A tyrosine flanked by an isoleucine lies in a largely nonpolar patch, rimmed with charged side chains, on the GIY-YIG nuclease family protein from Enterobacterales. This patch is the site for a three-helix minibinder of 67 residues. All structures and binding effects here are computed, and only experiments could confirm them.

Target sequence: MMEHLYIAKVRNIHTGTCYVKLGYSSNVIQRMKQLITHNIHFEYSEFQLFEHESKLIGYIHDERRVHNLFSRFRAGIRKNVMPDGNTECYDSLYRHDITTQLEKIGYHCIYDEAVEVMNPVNMFIWQ

Starting binder: MFTMREDRRLVRLVAFLYIRAEKNGTPEQRERFWRLIMAYLKEMDSEEGREFLKEFKREIERRRRRR

A model of the two together, with the target as the first chain:
């Protein structure tokens, strides 16, 4: 079983409102498929995966810890609008703060979808 | 049928994880990841599966050439 934490941009396709979601998965391939196909009200993008520097399990407890730290800033999305993960979303302005907290706990981004869609030649040029 | 734009996001993720496991993984980690890929492919019909594998192989070759 491979555990990951992930962050994604979430856009309400009807209002244009953007959020950031912090999530956990033990099967990130299936999770990403779910996020891609869950498009009735929301579009997910800018997907990032995080791995801990030393531990292999227990990521779900760290996710809960970070959600608790930011709990007063939850977006308040109703469950009937977002049946899965409605309490895991925040104003998009909190993405950096959440990422910083993950790094303090020992997580590092191992996959950044926005970077992966860029032309690899462009990345080579920067070196 | 493989839907192109959205499913390429999955191909990139799966290819990344495959290469990462190949280069940095223990034999156990590689086997676990391979099982996840195969389980995912089993959920596809034969046409979707062929298109996914075609794009997956292309992405793997791109990553190997640049490394």
């Amino acid at each position: 079983m491979m555990e990951h934490l992930y962050i994604a941009k979430v856009r309400n396709i009807h209002t244009g409102t953007c959020y950031v979601k912090l999530g956990y998965s033990s099967n990130v391939i299936q999770r990403m498929k779910q996020l891609i196909t869950h498009n009735i009200h929301f579009e997910y993008s800018e997907f990032q995966l995080f791995e801990h520097e030393s531990k292999l399990i227990g990521y779900i407890h760290d996710e809960r810890r970070v959600h608790n730290l930011f709990s007063r800033f939850r977006a308040g999305i109703r469950k009937n609008v977002m049946p899965d993960g409605n309490t895991e979303c925040y104003d998009s302005l909190y993405r950096h703060d959440i990422t910083t907290q993950l790094e303090k706990i020992g997580y590092h981004c191992i996959y950044d979808e926005a970077v992966e869609v860029m032309n690899p030649v462009n990345m080579f040029i920067w070196q | 049928m493989f839907t192109m734009r959205e499913d390429r996001r999955l191909v990139r993720l799966v290819a990344f994880l495959y290469i990462r496991a190949e280069k940095n993984g223990t034999p156990e980690q590689r086997e676990r990841f391979w099982r996840l890929i195969m389980a995912y492919l089993k959920e596809m019909d034969s046409e979707e599966g062929r298109e996914f594998l075609k794009e997956f192989k292309r992405e793997i070759e791109r990553r190997r050439r640049r490394r």

Each variant is made from, and compared with, the best design so far. Edits always refer to the binder.

As a result of L13F and R20Y, both in helix 1, predicted affinity is gained. L13 reaches target M32 and Y111; the larger phenylalanine adds V28, F47 and L49, apparently filling a hydrophobic pocket. Y20 replaces a salt bridge to target E51 with a hydrogen bond and packing. Either edit may be responsible, and both are kept.

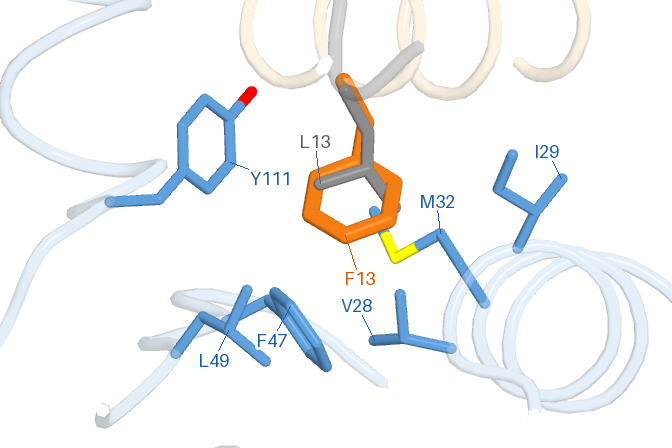
L13F among target V28, M32, F47, L49 and Y111, with the old side chain gray, the new one orange and target residues blue. Dashes in these pictures mark polar contacts in a single prediction; the text counts only contacts that most of the models share.

On this prediction, R8Q and K57R would make binding no different. Neither position, in helices 1 and 3 respectively, holds a lasting contact with the target before or after. The edits are set aside.

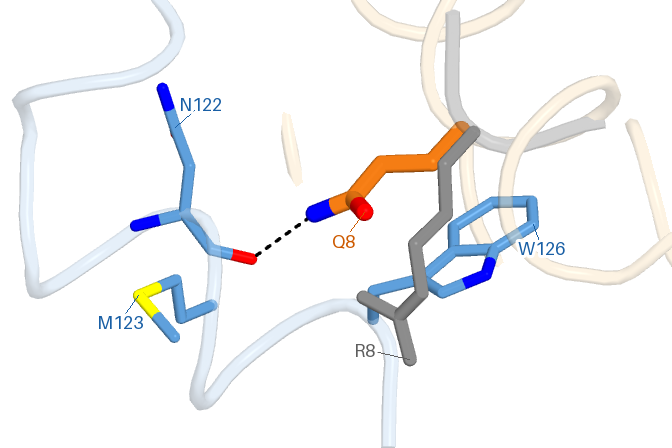
R8Q with target N122, M123 and W126.

R9Q with R63E is computed to be very unfavorable for binding and is dropped. In helix 1, R9 forms a salt bridge with target E113 and a hydrogen bond to the Y44 backbone; glutamine hydrogen-bonds to E113 but lacks the charge and the backbone link. In helix 3, E63 faces target E116 with like charge where arginine paired with it.

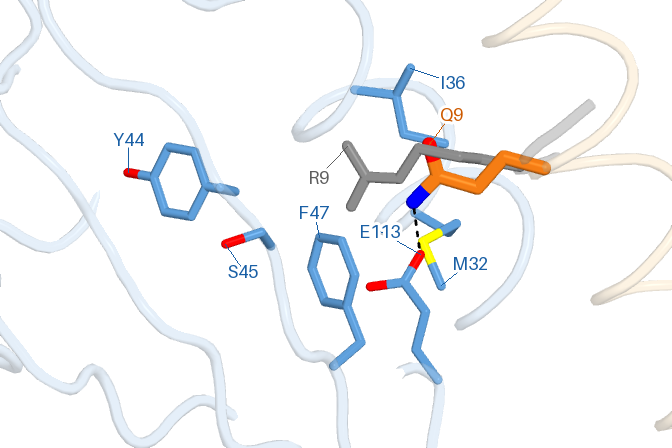
R9Q near target I36, Y44 and E113.

With E6W and E59G, modelled affinity is lost, so neither is kept. E6 in helix 1 rests against target I36, whereas tryptophan finds no stable partner, and the binder shifts. G59 only grazes target F124 and I125, and glycine may also loosen helix 3.

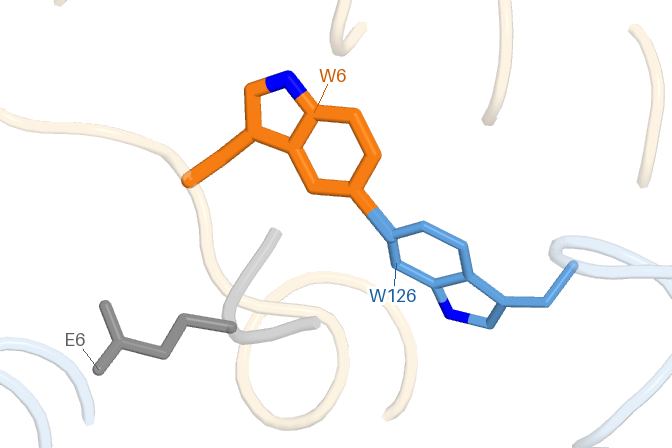
E6W and target W126, with the old binder laid onto the new pose.

R8Q, L10Y and F13I would, by prediction, make binding much weaker, and are discarded. Isoleucine at 13 gives up target V28, F47 and L49, probably leaving the pocket underfilled. One turn away, Y10 exchanges target I36 for I29 as the binder moves.

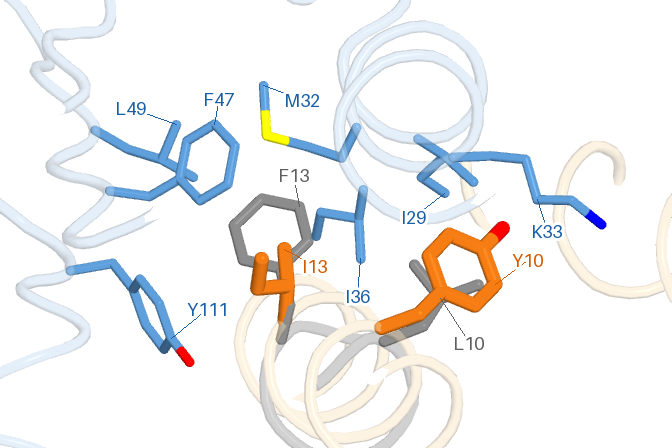
F13I and L10Y with target I29, M32, I36, F47 and L49.

L36Q with Y40V, in helix 2, is favorable for predicted binding. Q36 retains target N27 and adds I29, while the smaller V40 releases I29 and stays against K33. Removing the ring may make room for glutamine beside the target helix, though the edits are not tested apart. Both carry forward.

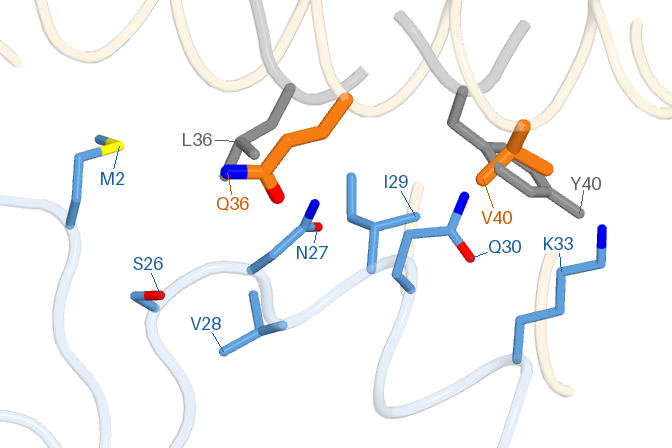
L36Q and Y40V beside target N27, I29 and K33.

After R62Y and R65V in helix 3, computed affinity is neither gained nor lost. Position 62 trades a hydrogen bond to the backbone of target P120 for packing against N119 and V121, perhaps an even exchange, and position 65 stays unengaged. The best design so far stands.

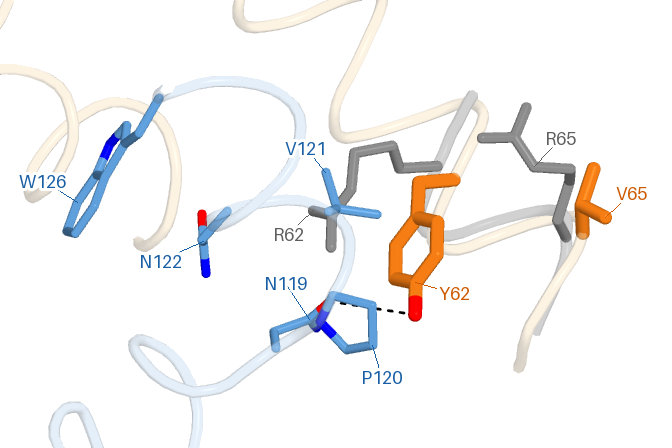
R62Y and R65V with target N119, P120 and V121.

Y20H, Q29R and R32E would leave predicted binding about the same, and are not adopted. Histidine preserves the tyrosine's hydrogen bond to target E51 and its contact with I110. In helix 2, R29 gains a salt bridge to E51, while E32 nearly lets go of target M2.

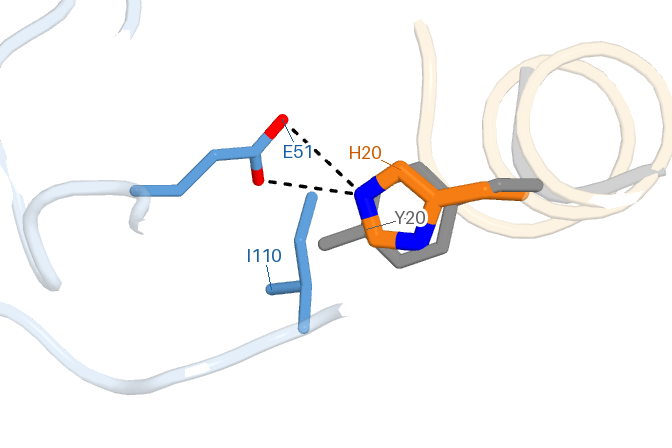
Y20H beside target E51 and I110.

R9M with R12D is strongly unfavorable for modelled binding and is rejected. Methionine lies against target I36 and F47 but cannot reproduce the arginine's polar links to Y44 and E113. D12 loses contact with target E116 and brings negative charge toward an acidic stretch, which may add to the cost.

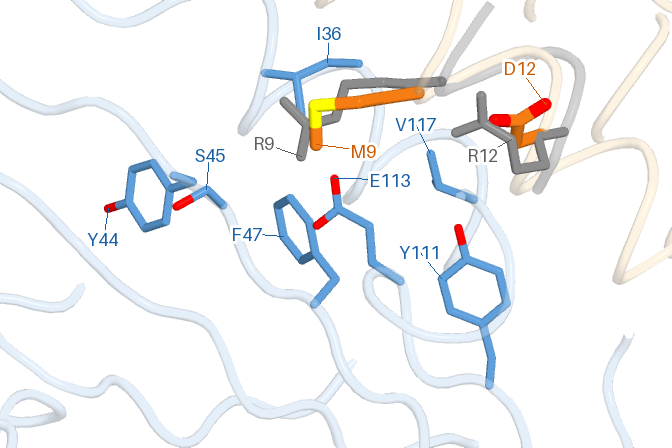
R9M and R12D with target I36, Y44, F47, Y111 and E113.

As a result of R32K and I37L in helix 2, expected affinity rises, and both are kept. Neither new side chain touches the target consistently, so local contacts do not explain the gain. The binder resettles, bringing its L17, F33 and F52 against target V28, I29 and I125 respectively, while salt bridges to target K33 and E116 lapse. The added nonpolar packing may outweigh them.

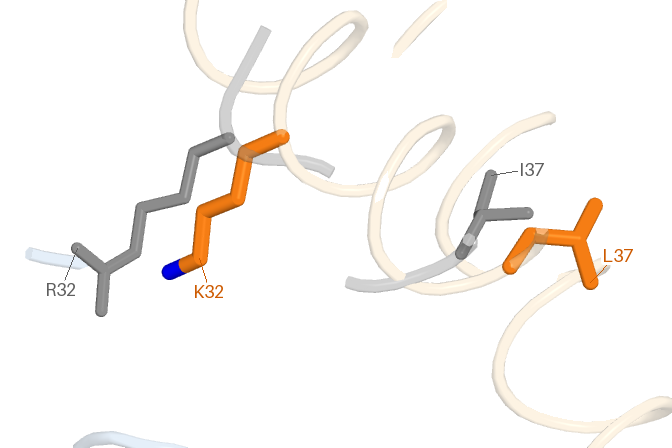
R32K and I37L, with the old binder laid onto the new pose and no target residue near enough to draw.

On this prediction, R12N and F33D would make binding far weaker, and both are dropped. N12 loses the arginine's contact with target W126. In helix 2, F33 covers target M2 and I29, whereas aspartate scarcely reaches I29, and its charge is probably ill suited to those nonpolar neighbors.

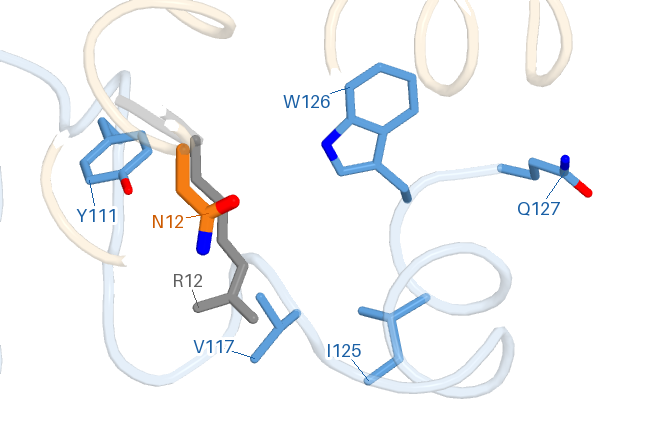
R12N with target Y111 and W126.

R9N with R12F is predicted to be highly unfavorable for binding and goes no further. The short asparagine loses all of the arginine's hold on target I36, Y44 and E113. F12 moves from target W126 to E116, N119 and N122, contacts that apparently cannot compensate.

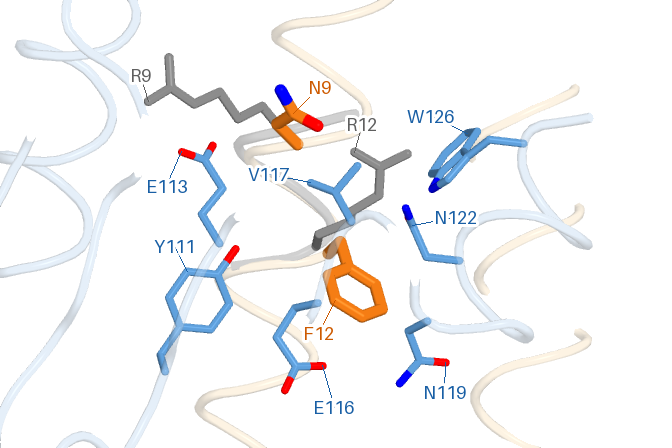
R9N and R12F with target E113, E116, N119 and N122.

With Y20H and R58A, predicted affinity is essentially unchanged, and the best design so far remains. Histidine again bonds to target E51 and lies against I110, while position 58 in helix 3 has no regular partner. Either polar ring seems to serve at 20.

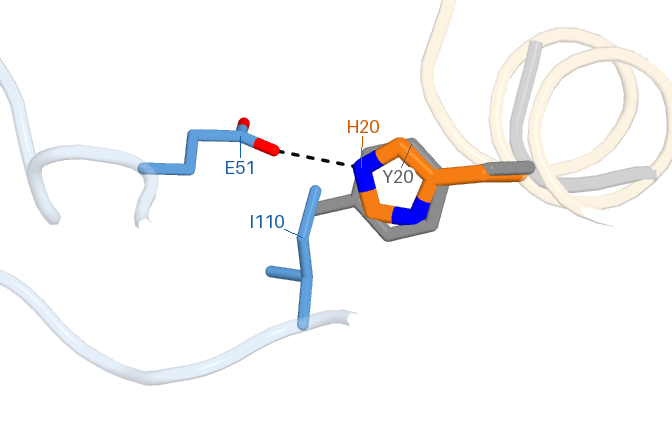
Y20H with target E51 and I110.

R9E and L10M would make computed binding much weaker, and are not retained. M10 meets the same target residues as leucine: M32, K33 and I36. The likelier cause is therefore E9, which loses the bond to target Y44 and sets a negative charge beside E113.

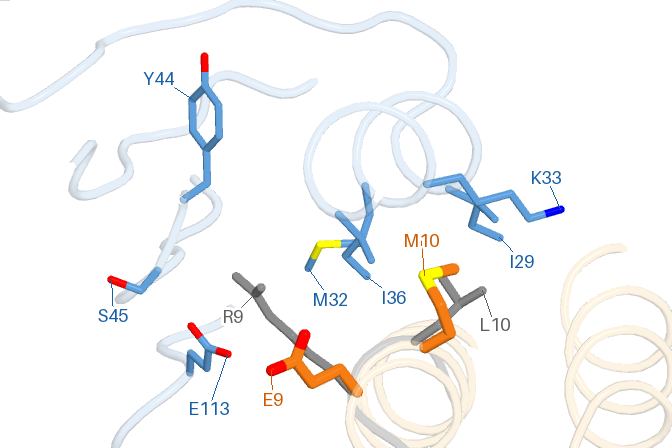
R9E and L10M near target M32, K33, I36, Y44 and E113.

L10H, A15L and F33Y together are very unfavorable for predicted binding and are abandoned. H10 hydrogen-bonds to the backbone of target I29 but leaves M32 and I36, probably a poor trade on a nonpolar surface, and the binder shifts. Y33 keeps the phenylalanine's partners, and L15 in helix 1 makes no lasting contact.

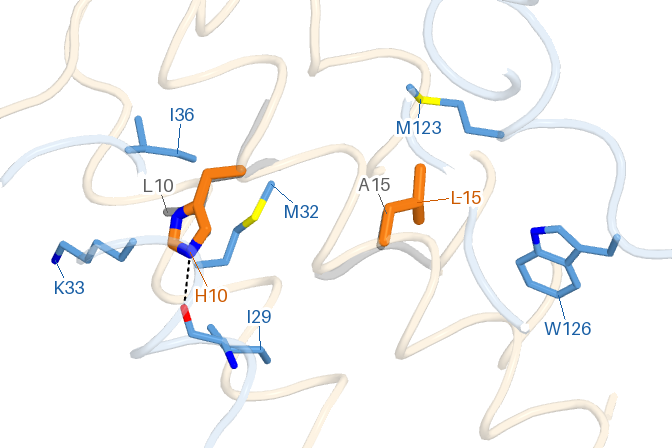
L10H and A15L with target I29, M32, K33 and I36.

Following F2M, F16H and E55L, modelled affinity is neither gained nor lost, and the variant is set aside. In the binder's opening loop, methionine swaps target I36 for T37. H16 stays on target Y111 and hydrogen-bonds to E116 and the I110 backbone, while L55 in helix 3 loses target F124. Gains and losses may cancel.

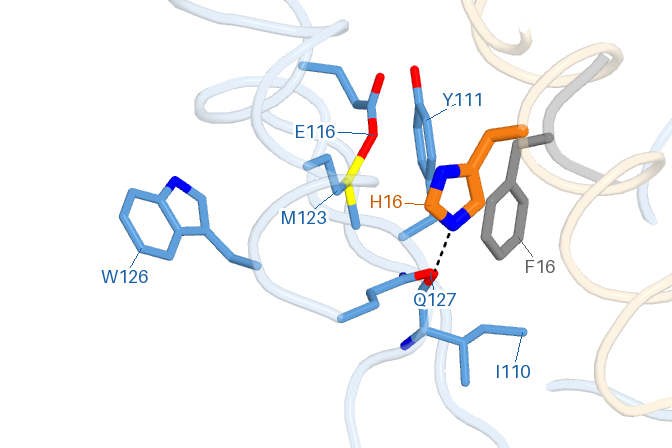
F16H beside target I110, Y111 and E116.

L10K and E55R are expected to make binding far weaker, and are discarded. K10 retains only target I36, losing M32 and K33, and its charge may be unwelcome near that lysine. R55 gives up target F124, but so does L55 in the preceding variant with little net effect, which points toward position 10.

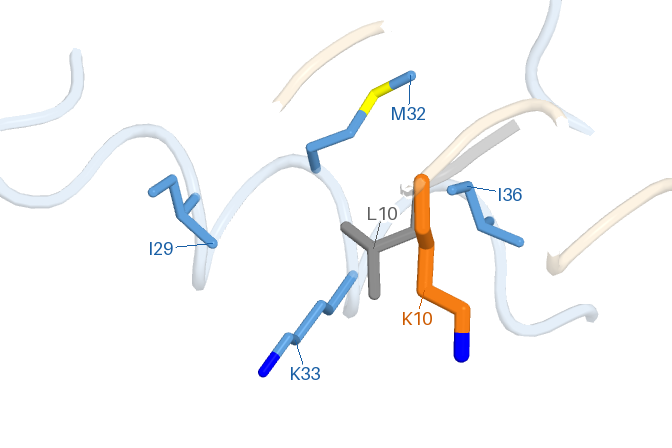
L10K with target M32, K33 and I36.

F13Y with Q29R is sharply unfavorable for computed binding and is dropped. Y13 keeps most of the pocket contacts and hydrogen-bonds to the backbone of target V28, but the binder is displaced. R29 pairs with target E51, as it does in an earlier, neutral variant, so the likelier cost is accommodating a hydroxyl in the hydrophobic pocket.

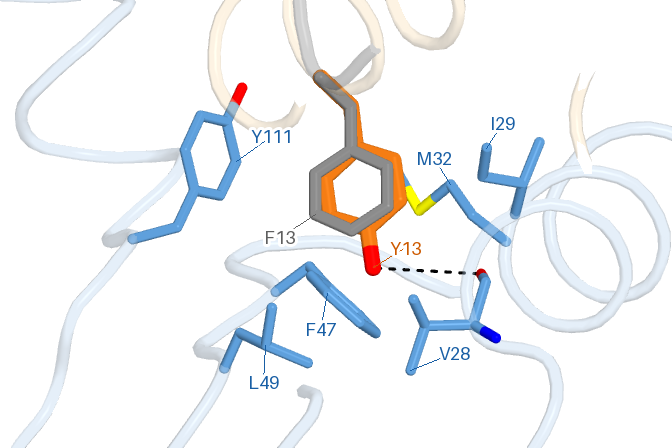
F13Y among target V28, M32, F47, L49 and Y111.

As a result of F2M, A21L and K32R, predicted affinity is gained, and all three are kept. L21 in helix 1 reaches target M2, which alanine does not, and the restored R32 lies against target M1 and M2. The binder's own M2 meets target K33 and T37. In the shifted pose, binder E6, E28 and Q36 add hydrogen bonds. A closer hold on the target's N-terminus may help, though no edit is isolated.

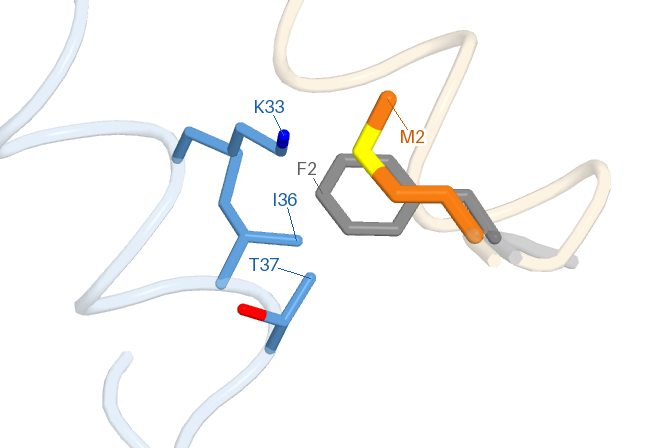
F2M beside target K33, I36 and T37.

This variant is the best overall and is predicted to bind far better than the start. It carries F2M, L13F, R20Y, A21L, L36Q, I37L and Y40V, with position 32 back at arginine.

Final binder: MMTMREDRRLVRFVAFLYIYLEKNGTPEQRERFWRQLMAVLKEMDSEEGREFLKEFKREIERRRRRR

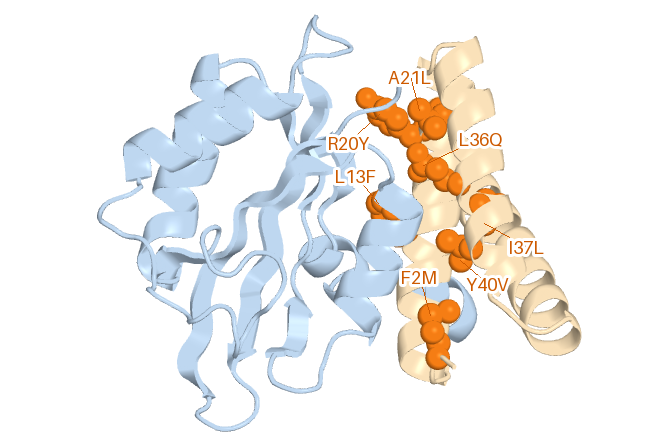
The final complex, with the target pale blue, the binder pale orange and side chains that differ from the start as orange spheres.

The predictions favor an interface carried by binder helix 1, although combined edits make each assignment an inference. Position 9 calls for arginine, which reaches both target E113 and the Y44 backbone. Position 10 suits leucine against target M32 and I36, and position 13 phenylalanine in the pocket of V28, M32, F47, L49 and Y111. At 20, tyrosine or histidine bonds to target E51. Around this core, the favored binder places L21 and R32 on the target's N-terminus, and F33, Q36 and a compact V40 around target I29.

The same predictions argue against neutral or acidic replacements at binder position 9, polar or bulky aromatic side chains at 10, a smaller or hydroxyl-bearing residue at 13, and probably acids at 33 or facing target E116. Binder positions 8, 57, 58, 62 and 65 accept the edits tried with little predicted effect.